# Side-chain swaps in a nanobody against acylphosphatase

The target, acylphosphatase from Decapoda: MEVVSLDFEVFGKVQGCNFTKVAKEKADGLGITGWIKNMKTGTVAGRIQGNKTVVDQMVKWLSEEGSPGCHIDRCQLTNQQAIIRPDYPNFSLKF

The starting nanobody, numbered sequentially along its chain: EVQLVESGGGLVQPGRSLTLSCAASGFTVSNNTMTWYRQAPGKQRELVAFIAGDYTFYADSVKGRFTISRDNAKNSIYLQMNSLRPEDTALYYCAAARRADYVGRRGVDYWGQGTQVTVSS

All structures and binding effects here were computed rather than measured.

## Mutant 1: F57→D + D101→Q

Predicted binding after F57→D + D101→Q was sharply reduced. In the parent sequence, F57 of CDR2 lay against D56 and K60 on a target helix. D101 of CDR3 hydrogen-bonded to target Q76, touched T78 and paired backbones with L77. The mutant could not be placed reliably. Putting a negative charge beside target D56 may have hurt, but neither swap was tested alone. Both were dropped.

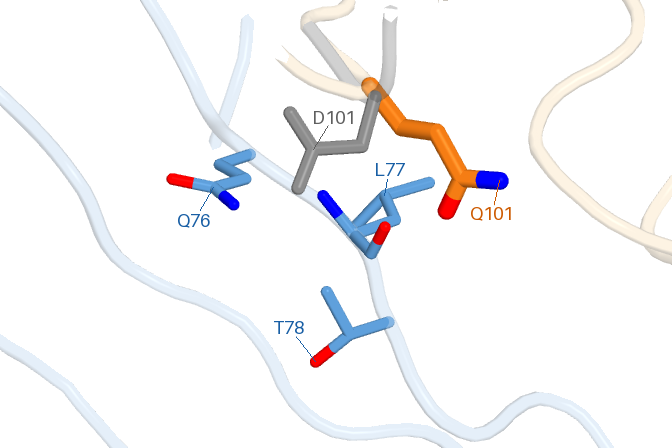
D101→Q near target Q76, L77 and T78, with the old side chain gray, the new one orange and the target's residues blue. These views use one predicted model apiece and draw its polar contacts as dashes; the text counts only contacts that most of the models share.

## Mutant 2: D101→F + V103→F

The D101→F + V103→F form was predicted to grip the target less tightly and was discarded. V103, also in CDR3, had paired backbones with target C75 while its side chain rested on C75 and L77. No dependable binding geometry emerged. Two bulky rings perhaps kept the loop from lying close along the target strand.

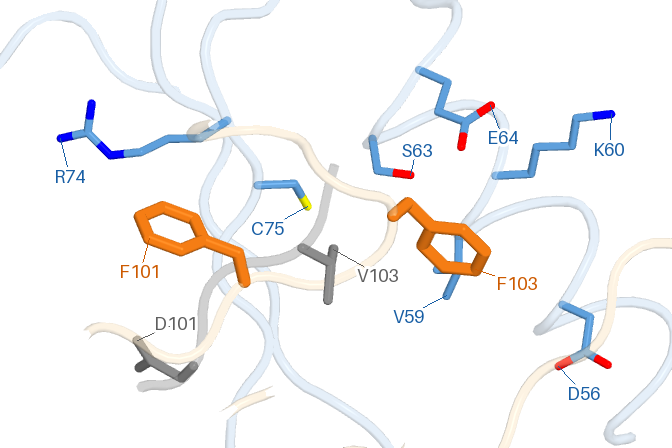
V103→F + D101→F laid onto the parent's pose, with target residues including V59, S63 and C75.

## Mutant 3: A52→P

With A52→P, modelled engagement with the target was roughly preserved. This CDR2 alanine had only grazed target Q80, and proline made no lasting contact. Binder Y55 also lost its packing against target V4, suggesting that neither contact mattered much. The parent sequence stayed unchanged.

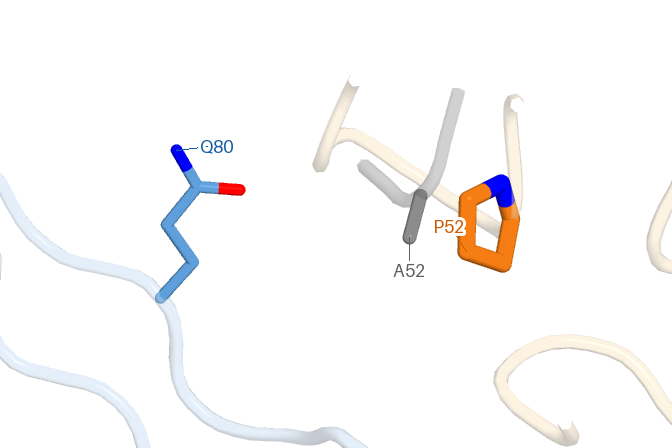
A52→P near target Q80.

## Mutant 4: D101→L + Y102→R + R106→K

With D101→L + Y102→R + R106→K in place, the nanobody was expected to bind worse. In CDR3, Y102 had contacted target F11, R74 and Q76 and hydrogen-bonded to R74. Binder R106 had engaged target H71, I72 and D73. The new contacts were uncertain, but leucine could not supply a side-chain hydrogen bond to target Q76, and arginine at 102 may have repelled target R74. No swap was kept.

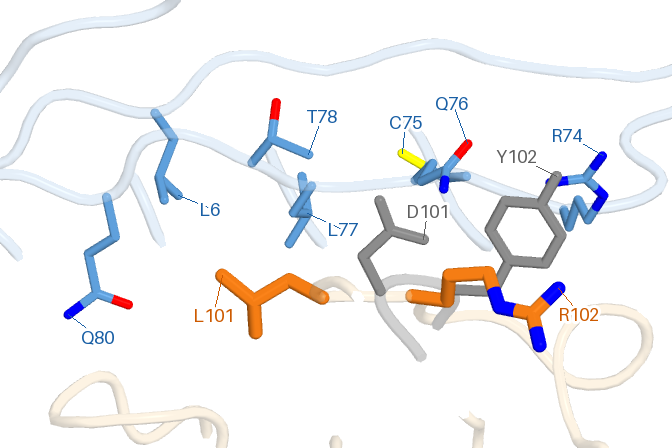
D101→L + Y102→R beside target R74, C75, Q76, L77 and T78.

## Mutant 5: Y55→F + F57→L + D101→M

Computed binding fell after Y55→F + F57→L + D101→M, so the parent sequence stood. Y55 of CDR2 had nestled against target V4, L6 and Q80 and hydrogen-bonded to D56. The swaps removed its hydroxyl, the ring at 57 and the carboxylate at 101. Without a trustworthy model of the complex, any of these losses remained a possible cause.

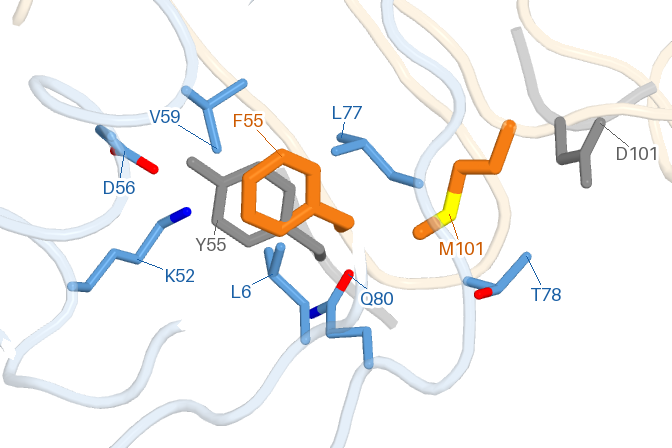
Y55→F + D101→M with target residues including L6, D56, L77 and Q80.

## Mutant 6: R99→Y

The R99→Y mutant held the target less tightly in the prediction and was set aside. R99 of CDR3 had merely brushed target Q76, and the mutant's position on the target was unresolved. So faint a contact did not explain the decline.

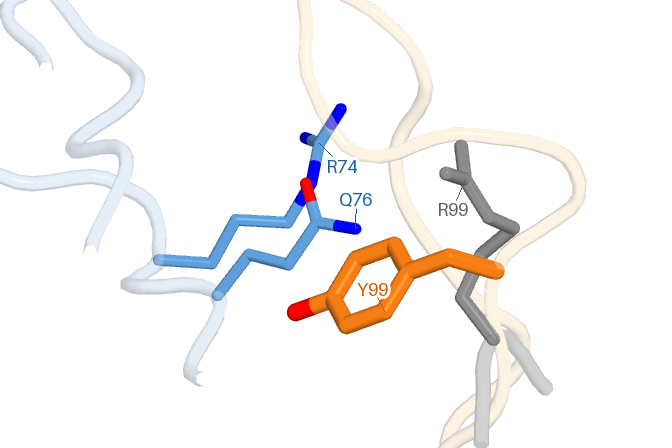
R99→Y overlaid on the parent's pose, near target R74 and Q76.

## Mutant 7: F50→W + Y55→N + G107→A

When the binder took on F50→W + Y55→N + G107→A, its predicted engagement was severely impaired. F50 of CDR2 had covered the target's hydrophobic V59 and L77, while G107 of CDR3 had skimmed target D73 and R74. No convincing pose was found. Tryptophan may have crowded the patch, or asparagine may have left the space of Y55 unfilled, but the three effects could not be separated. The mutant was rejected.

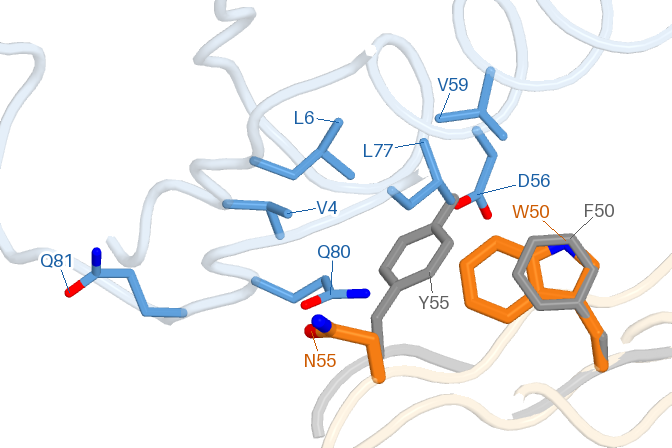
Y55→N + F50→W laid onto the parent's pose, near target L6, D56, V59, L77 and Q80.

## Mutant 8: R106→S

With R106→S in place, the binder was computed to bind worse. The arginine had hydrogen-bonded to target H71 and the backbone of I72, and leaned on acidic D73. Although the mutant's contacts were unclear, serine was probably too short to reach these partners. Arginine was retained.

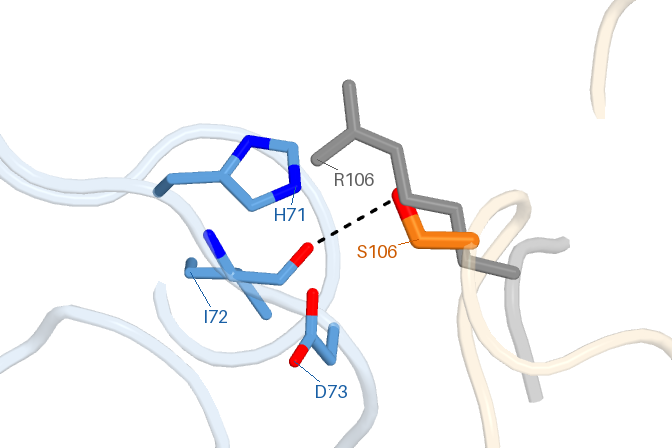
R106→S beside target H71, I72 and D73.

## Mutant 9: Y55→E + V103→Q

Modelled binding dropped steeply after Y55→E + V103→Q, and neither swap was adopted. Both replaced side chains that had rested on target leucines, L6 for binder Y55 and L77 for binder V103. The complex could not be modelled with confidence. These more polar replacements presumably suited the hydrophobic surface poorly, and glutamate may also have repelled target D56.

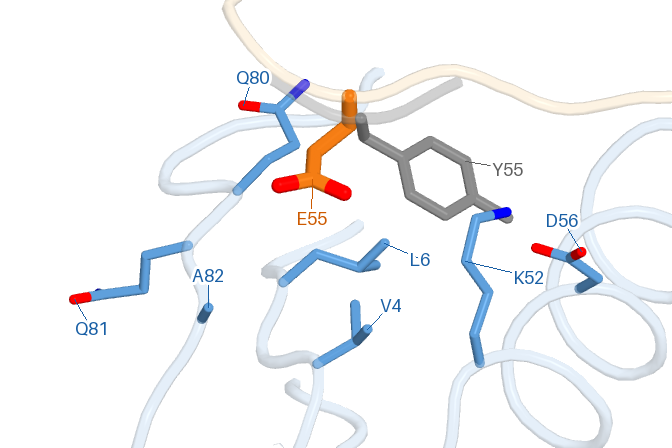
Y55→E overlaid on the parent's pose, near target V4, L6, D56 and Q80.

## Mutant 10: T33→V + A52→I + V108→D

The T33→V + A52→I + V108→D form had a far weaker predicted grip and no reliable pose. Neither T33 of CDR1 nor V108 of CDR3 had touched the target consistently, and binder A52 had hardly reached target Q80. The contacts offered no explanation, though the nanobody's own loop packing may have been disturbed. The parent sequence remained.

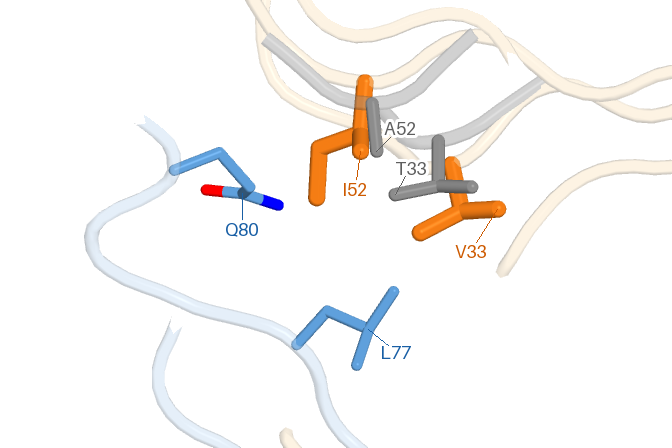
A52→I + T33→V laid onto the parent's pose, with target L77 and Q80.

## Mutant 11: F50→L

When the binder took on F50→L, its expected engagement was impaired. The mutant's placement was uncertain, but since leucine is also hydrophobic, covering target V59 and L77 seemed to depend on the size or flat shape of the ring. Phenylalanine stayed.

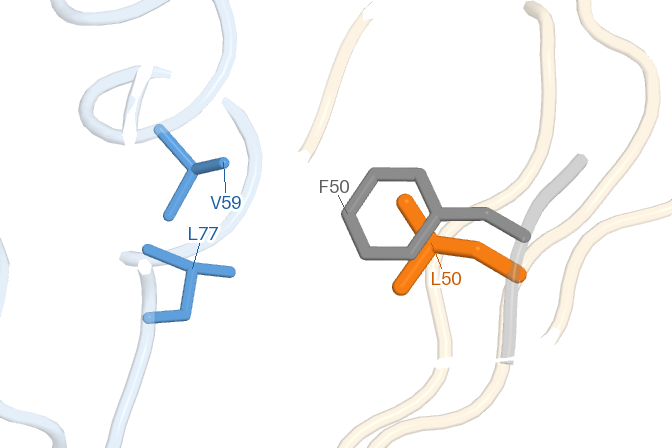
F50→L beside target V59 and L77.

## Mutant 12: Y102→D + V103→W

With Y102→D + V103→W in place, the nanobody was predicted to bind far worse, and both swaps were discarded. No well-defined complex emerged. Aspartate may have given up the tyrosine's packing on target R74 and Q76, and tryptophan may have been too large for the valine's seat on target C75 and L77.

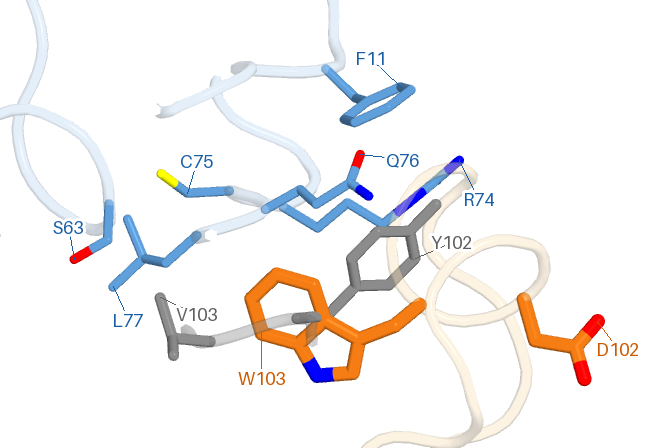
V103→W + Y102→D overlaid on the parent's pose, near target F11, R74, C75, Q76 and L77.

## Mutant 13: Y102→I

Predicted binding after Y102→I was greatly improved. Isoleucine still lay against target R74 and Q76, but lost the contact with F11 and the hydrogen bond to R74. Elsewhere, binder R105 gained packing against target E64, while binder Y55 lost touch with target V4.

A β-branched residue favors an extended backbone, which in this sequence may have helped its neighbors at 101 and 103 pair with the target strand. The local contacts alone did not account for so large a gain. This mutant became the parent sequence.

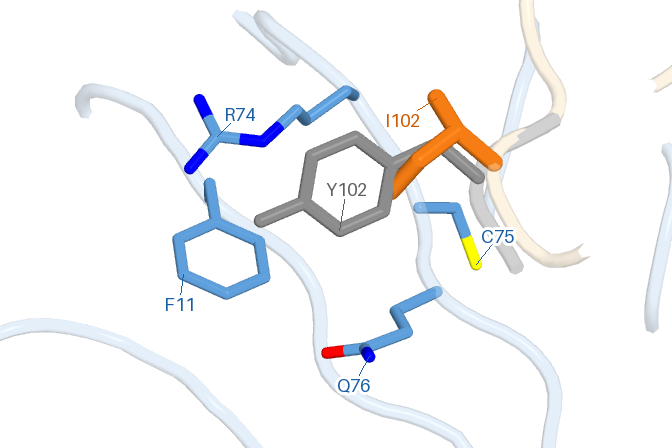
Y102→I with target F11, R74, C75 and Q76.

## Mutant 14: Y55→I

The Y55→I form was modelled to grip much less tightly and was not kept. In the new parent sequence, Y55 touched target L6, K52, V59, L77 and Q80 and hydrogen-bonded to D56. The mutant had no credible pose. Isoleucine offered neither a broad ring nor a hydroxyl, so it probably could not bridge the target's helix and strands.

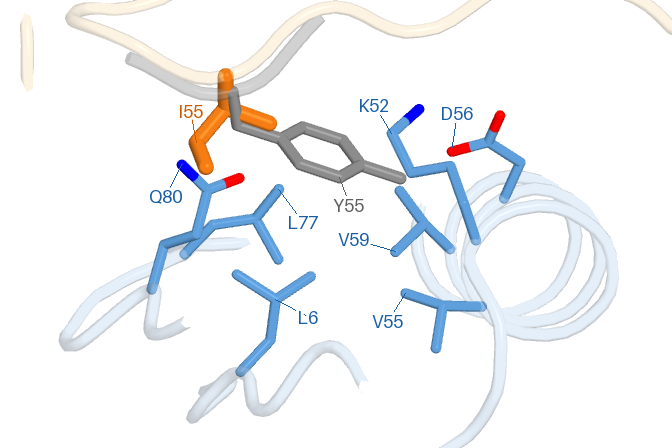
Y55→I laid onto the parent's pose, among target L6, K52, V55, D56, V59, L77 and Q80.

## Mutant 15: D101→T + G107→A

Once the binder took on D101→T + G107→A, its computed engagement was enhanced. T101 kept the hydrogen bond to target Q76 and the backbone pairing with L77. Binder G107 had by now formed a backbone hydrogen bond with target D73, and alanine added a methyl group against target R74. Framework Y37 also gained packing on target E64.

Threonine may have suited the strand by combining β-branching with a polar group, although neither swap could be credited alone. G107→A had also appeared in mutant 7, so a poor combination did not rule out each of its parts. Both swaps entered the parent sequence.

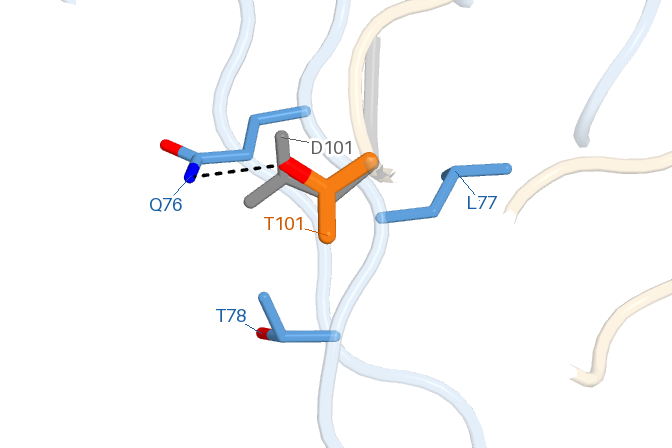
D101→T beside target Q76, L77 and T78.

## Mutant 16: R105→P

With R105→P in place, the binder was expected to bind worse. R105 of CDR3 had held target E64 through packing, a salt bridge and a backbone hydrogen bond. Proline, lacking both a charge and a backbone NH, kept only the packing. Binder Y37 also lost its hydrogen bond and packing with E64. This looser hold on the helix probably explained the decline, and arginine stayed.

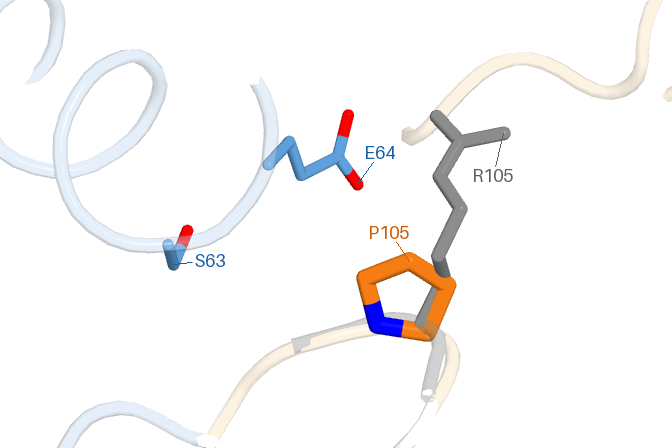
R105→P near target S63 and E64.

## Mutant 17: G53→N + R99→S + I102→Y

Modelled binding improved after G53→N + R99→S + I102→Y. Positions 53 in CDR2 and 99 in CDR3 made no persistent target contact before or after, and tyrosine rested on target R74 and Q76 as isoleucine had. Binder Y55 gained packing on target V55 and a backbone hydrogen bond to target Q80, while binder D54 lost its own backbone bond to Q80.

Because isoleucine had earlier outperformed tyrosine, the swaps at 53 or 99 may have acted indirectly, perhaps through loop shape. All three were carried forward.

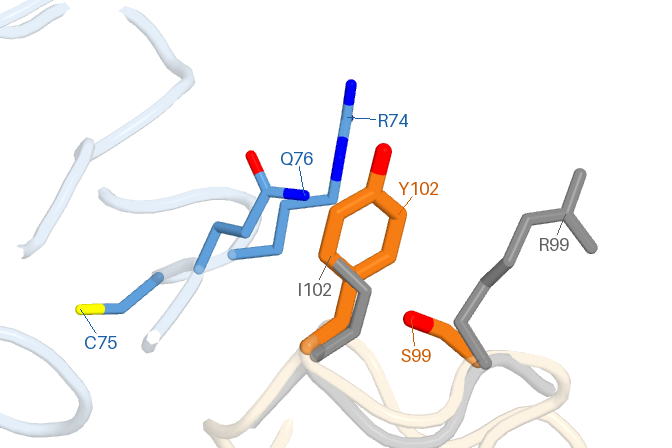
I102→Y + R99→S with target R74, C75 and Q76.

## Mutant 18: Y58→H

The Y58→H form was predicted to grip about as tightly as the parent sequence, which was retained. Either ring at this CDR2 position only brushed target D56. The backbone hydrogen bond to target Q80 passed from binder Y55 back to D54, apparently an even trade.

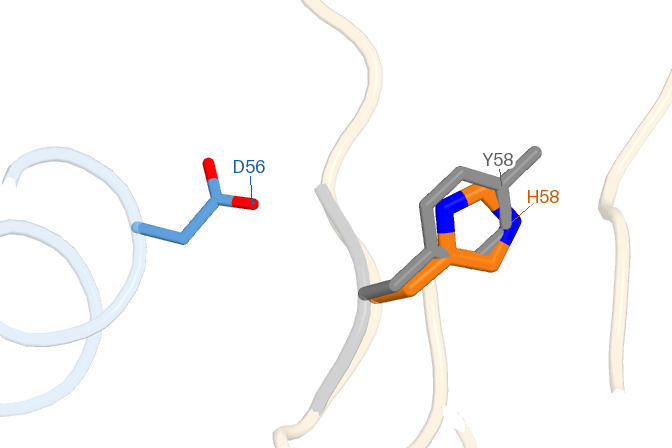
Y58→H near target D56.

## The overall best design

Mutant 17 was predicted to bind far better than the start, with a confidently modelled interface. Its net changes were G53→N + R99→S + D101→T + G107→A.

Its sequence: EVQLVESGGGLVQPGRSLTLSCAASGFTVSNNTMTWYRQAPGKQRELVAFIANDYTFYADSVKGRFTISRDNAKNSIYLQMNSLRPEDTALYYCAAARSATYVGRRAVDYWGQGTQVTVSS

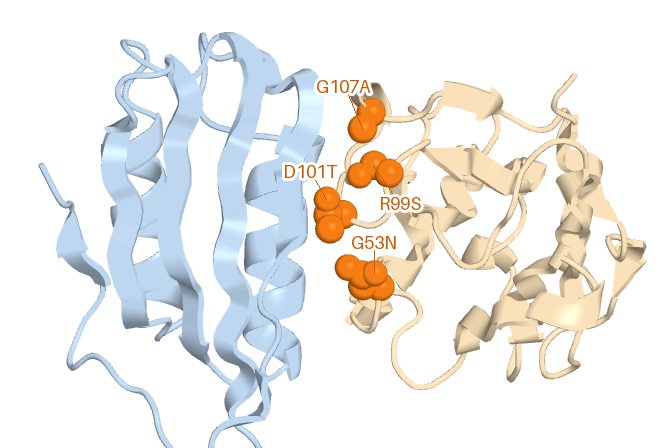
The whole final complex, with the target pale blue, the binder pale orange and side chains that differ from the start as orange spheres.

## What this target wanted from a binder

Where the target's helix met its strands, the predictions favored CDR2 aromatics: F50 over target V59 and L77, and Y55 packing broadly while hydrogen-bonding to target D56. Aliphatic replacements fared worse at both. Binder F57 lay on the helix too, but was only changed alongside other swaps.

Along the target strand, they favored CDR3 backbone pairing, with a small polar threonine at 101, a compact valine at 103 and alanine at 107, all judged from combined swaps. Position 102 accepted isoleucine or tyrosine, depending on context. Arginine was preferred at 105, which joined framework Y37 on target E64, and at 106, which reached target H71, I72 and D73.

The modelled results argued against proline at 105, a short side chain at 106, tyrosine at 99, and combinations that put bulk at 101 or 103 or acidic residues at 55 or 57, next to target D56.